# Sequence changes in a minibinder against Src-like-adapter

Target, Src-like-adapter: MGNSMRSTPAPPERPVPSPDGLDSDFLAVLSDYPSPDISPPIFRRGEKLRVISDEGGWWKAISLSTGRESYIPGICVARVYHGWLFEGLGRDKAEELLQLPDTKMGSFMIRESETKKGFYSLSVRHRQVKHYRIFRLPNNWYYISPRLTFQCLEDLVNHYSDGKK

Starting binder, the first reference: QSIEEKLPGGQDDEGPAYVTAEHVLAIVARARPRIPRRDVRRFEREVRRAARSSLSEEARSERMDALLRALYQRHPAAFDAL

Computed backbone of the complex, before any changes:
């Protein structure tokens, strides 16, 4: 098995199913569903949902905060791995979620680009949301500043979030 | 100490992800004790030559990445200890 040394980004950091069977995944609600114009929402923007099943473009899911169970279209949610890695979430949506009133100072996410797989950004809430490009090394390590490199995104997250706790 | 104090200033993250001469020089400076001095000097010379070239920003980024990868292939342990 050879190591790839090309300019392309390393494979995305997505969970591999554990032999024990469970991941720390959830769906983040990007917009109220149903639309408030139609009826009171069952799921509100910013809620975290546990996946019950994949229903072909829809999710059957249960809210971790309200316990309500319903269906939601895939376009209304983002898949989240490890509790902080948001799949395909853009800068503007990250700002919306991180600026919600219940979001604490220092809250953050890592986002994978919708258009460029393997590229990530760190978005952090303080008085305003700030965004940082995450670069890759030839050995597939990560850095934001070239003075500090990390073997995986979890180590990067732990390093930069350590001053918050 | 806040997370902002550990990070560089905020920046636009939606554009192309260009690897710069500053990036690769800083990375190799940290690996330098584990790389033969002549290889570091050759690397630095090639990076500076590319940075001064008439290449497009994209082509410069590809050259920087290629130079870093070539050095990595010769001395992988130097990078795994960063």
């Amino acid at each position: 098995m050879g190591n790839s040394m090309r300019s392309t980004p390393a494979p995305p950091e997505r969970p591999v199913p554990s032999p024990d069977g469970l991941d720390s995944d959830f769906l983040a609600v990007l917009s109220d569903y149903p639309s408030p114009d139609i009826s009171p929402p069952i799921f509100r923007r910013g809620e975290k949902l546990r996946v019950i099943s994949d229903e072909g473009g829809w999710w059957k899911a249960i809210s971790l905060s309200t316990g309500r169970e319903s269906y939601i279209p895939g376009i209304c949610v983002a898949r989240v791995y490890h509790g902080w890695l948001f799949e395909g979430l853009g800068r503007d949506k990250a700002e919306e979620l991180l600026q919600l009133p219940d979001t604490k100072m220092g809250s953050f996410m890592i986002r994978e680009s919708e258009t460029k797989k393997g590229f990530y950004s760190l978005s952090v809430r303080h008085r305003q949301v700030k965004h940082y490009r995450i670069f890759r090394l030839p050995n597939n390590w990560y850095y934001i500043s070239p003075r500090l490199t990390f073997q995986c995104l979890e180590d990067l997250v732990n390093h930069y979030s350590d001053g918050k706790k | 100490q806040s997370i902002e104090e550990k990070l560089p200033g905020g920046q636009d993250d939606e554009g192309p992800a260009y690897v710069t001469a500053e990036h690769v020089l800083a990375i190799v400076a940290r690996a330098r004790p584990r790389i033969p001095r002549r290889d570091v000097r050759r690397f630095e010379r090639e990076v500076r030559r590319a940075a001064r070239s008439s290449l497009s920003e994209e082509a410069r980024s590809e050259r920087m990445d290629a130079l870093l990868r070539a050095l990595y292939q010769r001395h992988p342990a130097a990078f795994d200890a960063l």

All structures and effects on binding here are computed predictions, not measurements.

## Glutamine 11 to aspartate, aspartate 80 to serine

With these changes, predicted binding suffers, and the reference stays. In the binder's opening loop, Gln11 only grazes the target, while Asp11 forms a backbone hydrogen bond with target His131. Binder Asp13, however, stops packing against that histidine. In helix 4, Ser80 loses a faint contact with target Asn139. Either change could be responsible.

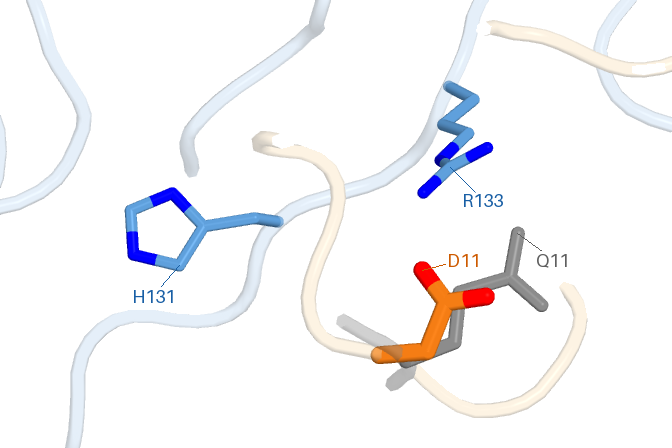
Glutamine 11 to aspartate near target His131 and Arg133, with the old side chain gray, the new one orange and target residues blue. These views use one predicted model apiece and draw its polar contacts as dashes; a bond that most other predictions lack is treated as absent in the text.

## Isoleucine 3 to threonine, phenylalanine 79 to histidine

This variant is predicted to lower affinity and is dropped. Smaller, polar Thr3 gives up the opening loop's packing on target Val124 and Tyr160. In helix 4, His79 rests against target Asn139 without Phe79's backbone hydrogen bond. The binder also shifts, and its Arg30 loses a hydrogen bond to target Thr149.

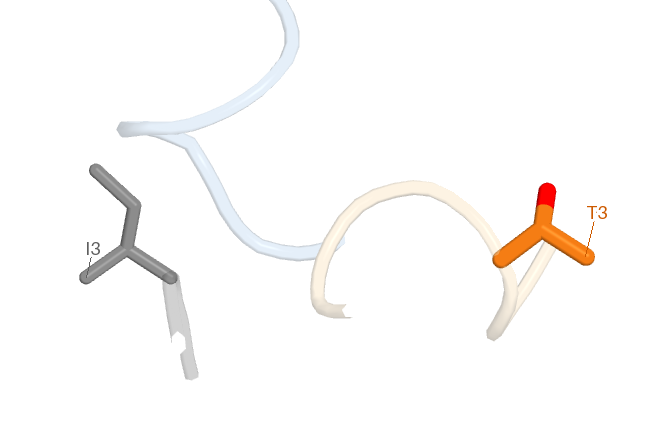
Isoleucine 3 to threonine, with the old binder laid onto the new pose and no target residue close enough to draw.

## Arginine 30 to glycine, arginine 69 to aspartate

Once these changes are in, expected affinity is lower, so neither is kept. From helix 1, binder Arg30 packs against target Arg147 and hydrogen-bonds to Thr149 and the Pro146 backbone. Glycine, lacking a side chain, loses all of this. In helix 3, Asp69 still meets target Pro138, making position 30 the likelier cause.

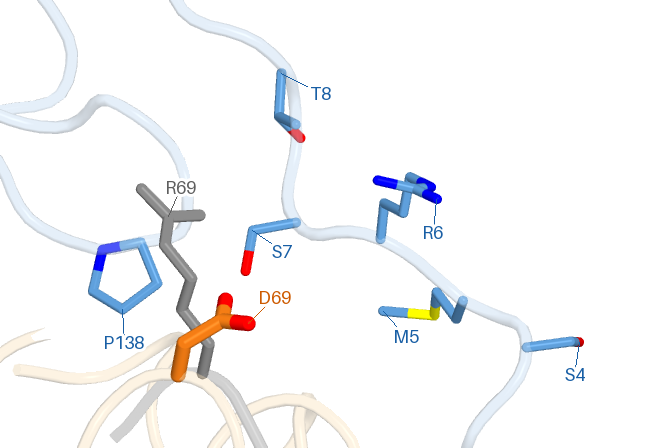
Arginine 69 to aspartate, with target Pro138 and Ser4 through Thr8.

## Arginine 30 to lysine, arginine 69 to tyrosine

The resulting binder is modelled as looser than the reference, which stands. Tyr69 retains the contact with target Pro138. Lys30 keeps the positive charge but hydrogen-bonds to the target's Arg147 backbone instead of Pro146 and Thr149. Arginine's branched tip may bridge that loop in a way lysine's amine cannot.

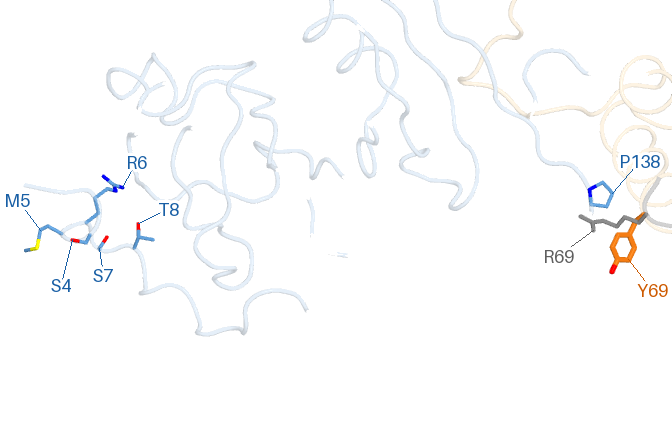
Arginine 69 to tyrosine, with target Pro138 and Ser4 through Thr8.

## Glycine 15 to proline, isoleucine 27 to alanine

The predicted verdict is strongly destabilizing for binding, and the variant is discarded. No reliable bound arrangement emerges, so only the old contacts offer clues. Binder Gly15 makes a backbone hydrogen bond to target Arg133, and proline would restrict this loop and remove an amide hydrogen. Alanine would shorten Ile27's hydrophobic reach from helix 1 to target Leu137, Tyr143 and Pro146.

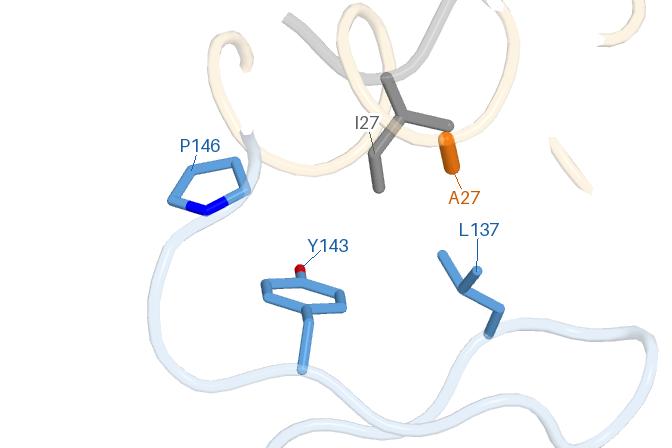
Isoleucine 27 to alanine, with target Leu137, Tyr143 and Pro146.

## Histidine 23 to leucine, arginine 30 to tyrosine

Predicted binding suffers greatly, and the reference is retained. The variant cannot be placed on the target with confidence. Both changes lie in helix 1, where His23 sits against target Phe135, Tyr143 and Pro146. Leucine lacks its flat, polar ring, and tyrosine probably cannot reproduce Arg30's hydrogen bonds.

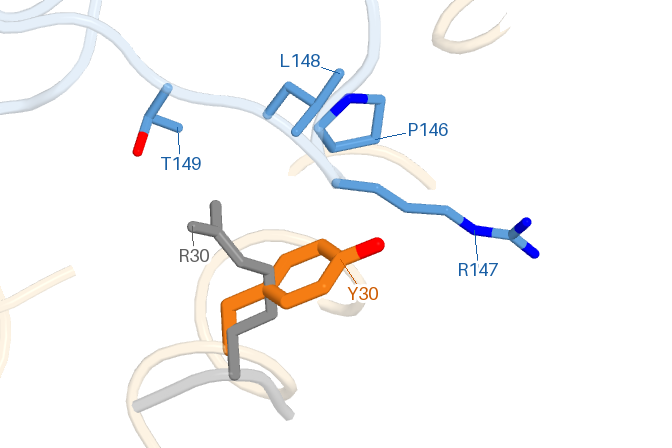
Arginine 30 to tyrosine, laid onto the earlier design's pose, with target Pro146, Arg147, Leu148 and Thr149.

## Serine 2 to glutamate, aspartate 13 to glutamate

This pair is predicted to roughly preserve affinity and is not adopted. Glu13 keeps Asp13's salt bridges to target Arg91 and Arg111 and its hydrogen bond to Ser121. The binder shifts: Glu2 reaches target Gly106 and binder Gln1 gains contacts, while binder Lys6 leaves target His159 and Tyr160. Gains and losses may cancel.

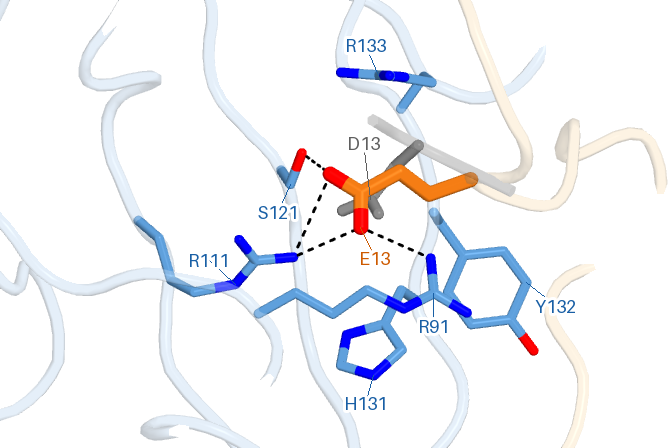
Aspartate 13 to glutamate, with target Arg91, Arg111, Ser121 and His131 through Arg133.

## Isoleucine 3 to alanine, glutamine 11 to phenylalanine

With both in the sequence, expected affinity is about unchanged, and the reference stays. Ala3 loses isoleucine's packing. Phe11 lies along target His131, Tyr132 and Arg133 and forms a backbone hydrogen bond with His131, while binder Asp13 loses its salt bridges. The ring may compensate, or the lost contacts may matter little.

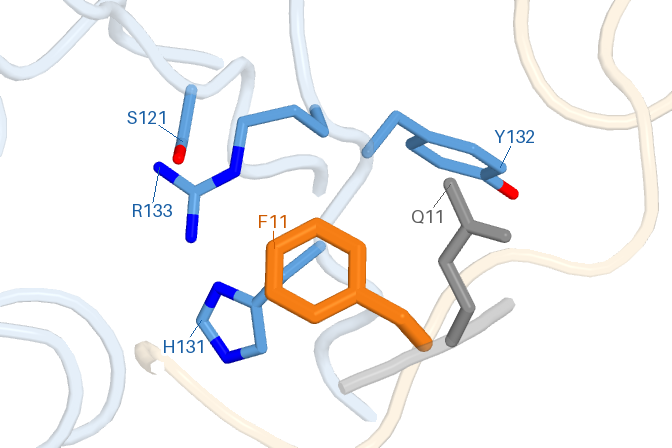
Glutamine 11 to phenylalanine, with target Ser121, His131, Tyr132 and Arg133.

## Histidine 23 to tryptophan, tyrosine 72 to phenylalanine

This binder is modelled as far looser than the reference and is set aside. It has no dependable bound structure. Tryptophan may fit poorly in His23's place, and Phe72 removes a hydroxyl where helix 3 meets target Pro138 and Asn139. Both variants replacing His23 fare badly, which suggests a need for its particular shape, though neither isolates it.

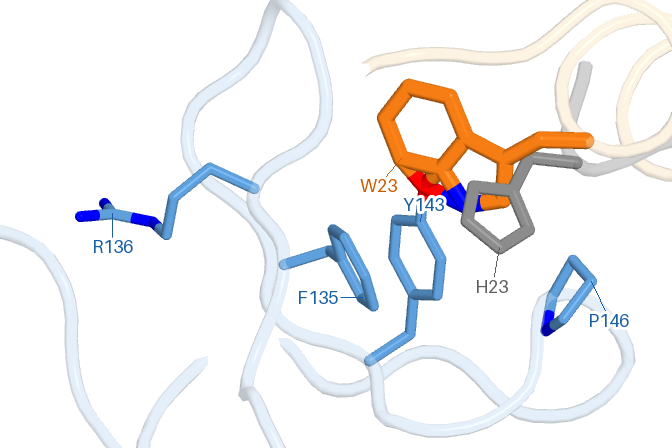
Histidine 23 to tryptophan, with target Phe135, Arg136, Tyr143 and Pro146.

## Phenylalanine 79 to leucine, leucine 82 to phenylalanine

The computed verdict is destabilizing for binding, so the reference holds. At the binder's end, Phe82 packs against target Leu137, Trp141 and Thr149, more extensively than leucine did. Leu79, like His79 earlier, touches target Asn139 but loses the backbone hydrogen bond. Phenylalanine may seat helix 4 better than either replacement.

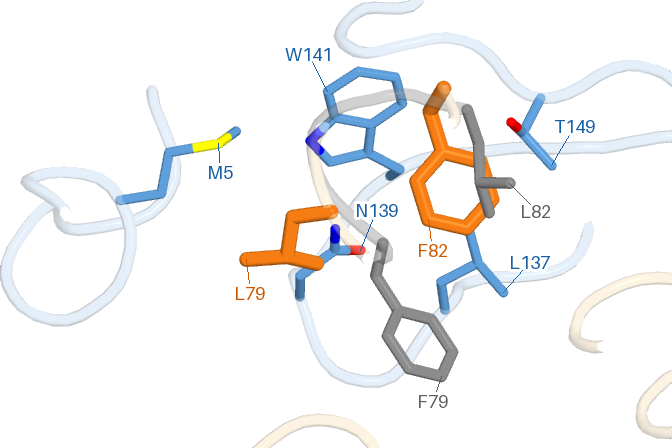
Leucine 82 to phenylalanine and phenylalanine 79 to leucine, with target Met5, Leu137, Asn139, Trp141 and Thr149.

## Glutamate 4 to serine, aspartate 13 to glutamine

Predicted binding is essentially unaffected, and the changes are left behind. Ser4 only brushes target His126, where glutamate packed, and uncharged Gln13 gives up the salt bridges. The binder shifts, with its first residues gaining contacts at target Gly106 and Ser161. This loop seems able to trade one attachment for another.

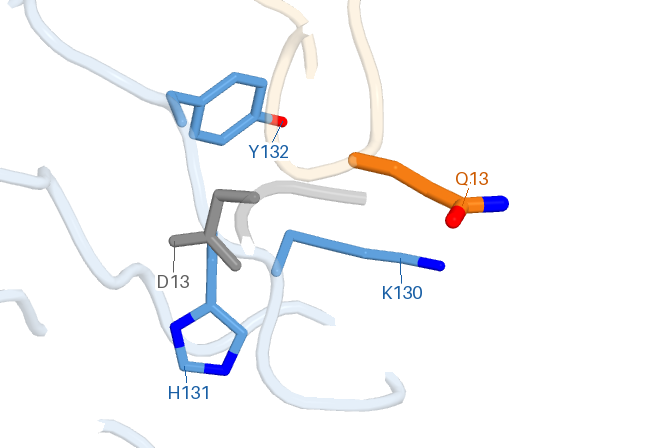
Aspartate 13 to glutamine, with the old binder laid onto the new pose, near target Lys130, His131 and Tyr132.

## Isoleucine 3 to alanine, arginine 69 to serine

This variant is predicted to keep about the same affinity and does not replace the reference. Ala3 has no stable contact, and Ser69 scarcely reaches target Pro138. Both original side chains appear dispensable, which points toward positions 79 and 30 in the earlier pairings, although different replacements may behave differently.

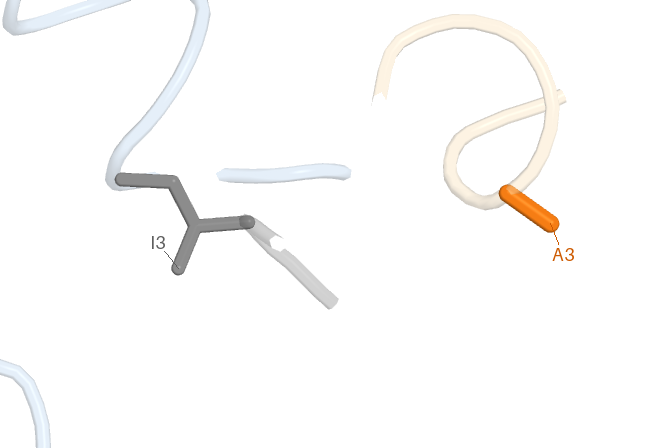
Isoleucine 3 to alanine, with the old binder laid onto the new pose and no target residue close enough to draw.

## Glutamate 14 to aspartate, alanine 26 to valine

Once these changes are in, expected affinity is higher, and this variant becomes the reference. In the opening loop, Glu14 simply packs against target Arg91, whereas the shorter Asp14 also forms a salt bridge with it. In helix 1, valine's extra methyl groups extend the packing from target Pro146 to Arg147. Either gain, or both, could explain the result.

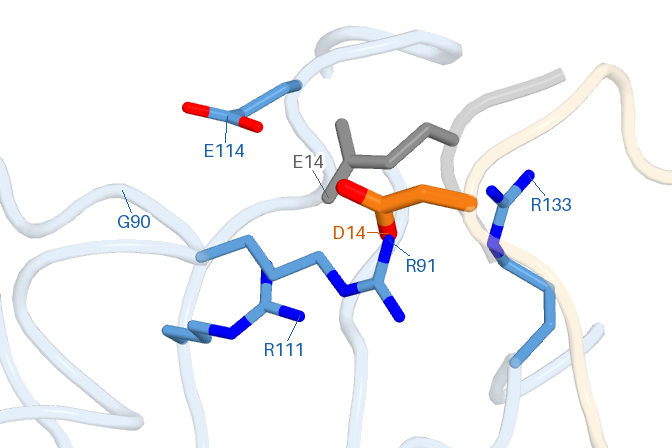
Glutamate 14 to aspartate, with target Gly90, Arg91, Arg111, Glu114 and Arg133.

## Serine 2 to tryptophan, alanine 31 to isoleucine

The resulting binder is modelled as tighter than the reference and takes its place. Where serine had no lasting contact, Trp2 skims target Gly106, Phe108, Tyr160 and Ser161. Position 31, in helix 1, makes no stable contact before or after. The binder shifts, bringing its Leu82 against target Leu137 and Trp141, while its Asp80 loses a hydrogen bond to target Asn139. The benefit may be indirect, as the new side chains' contacts explain little.

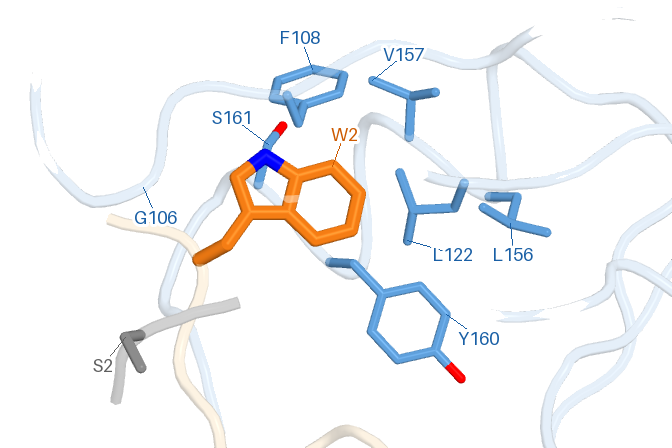
Serine 2 to tryptophan, with target Gly106, Phe108, Leu122, Leu156, Val157, Tyr160 and Ser161.

## Aspartate 13 to asparagine, alanine 77 to glutamate

The predicted verdict is about neutral for binding, and the reference stays. By now binder Asp13 only grazes target Arg91, so removing its charge probably costs little. Asn13 is similarly peripheral, and position 77 in helix 4 has no stable contact either way. Binder Phe79 loses its backbone hydrogen bond, suggesting that this bond alone does not explain the earlier results at 79.

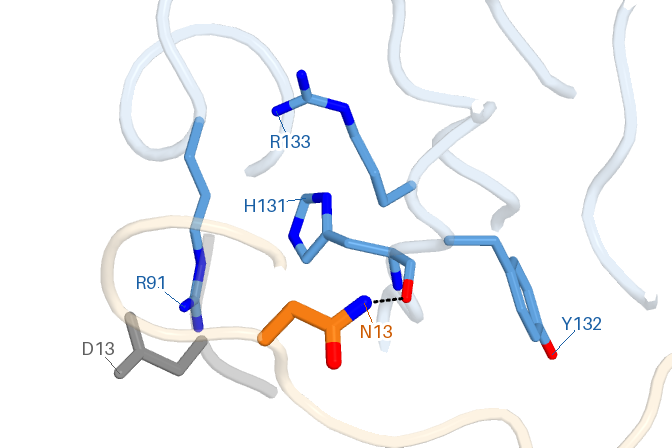
Aspartate 13 to asparagine, with target Arg91, His131, Tyr132 and Arg133.

## The final design and what the target favors

The best design carries Trp2, Asp14, Val26 and Ile31. Its modelled interface is confident, and its predicted binding is far better than at the start.

Final binder: QWIEEKLPGGQDDDGPAYVTAEHVLVIVARIRPRIPRRDVRRFEREVRRAARSSLSEEARSERMDALLRALYQRHPAAFDAL

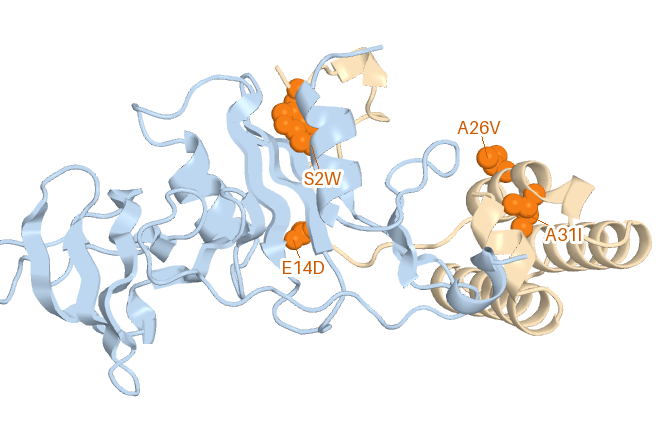
The whole final complex, with the target pale blue, the binder pale orange and side chains that differ from the start as orange spheres.

The predictions favor a helix 1 fitted closely to the target's Phe135 to Thr149 stretch. Binder His23 packs there and hydrogen-bonds to target Tyr143, Val26 and Ile27 supply branched hydrophobic side chains, and Arg30 bridges the target's Pro146 backbone and Thr149. Binder Glu22 adds a salt bridge to target Arg147. Nearby, the binder's Tyr72 and Phe79 rings cover target Pro138, and its Leu82 meets target Leu137 and Trp141.

In the opening loop, the predictions favor aspartate at 14, which in the final design packs on target Arg91 and pairs with Arg111. Hydrophobic binder Leu7 lies against target Leu122, Tyr132, Ile144 and Tyr160, though it is never varied. Binder positions 3, 13 and 69 accept some replacements, while Trp2 and Ile31 are favored as a pair for unclear reasons.

The predictions argue against replacing His23, Arg30 or Phe79, and against combining proline at 15 with alanine at 27. Because every variant carries two changes, each preference for a single position remains an inference.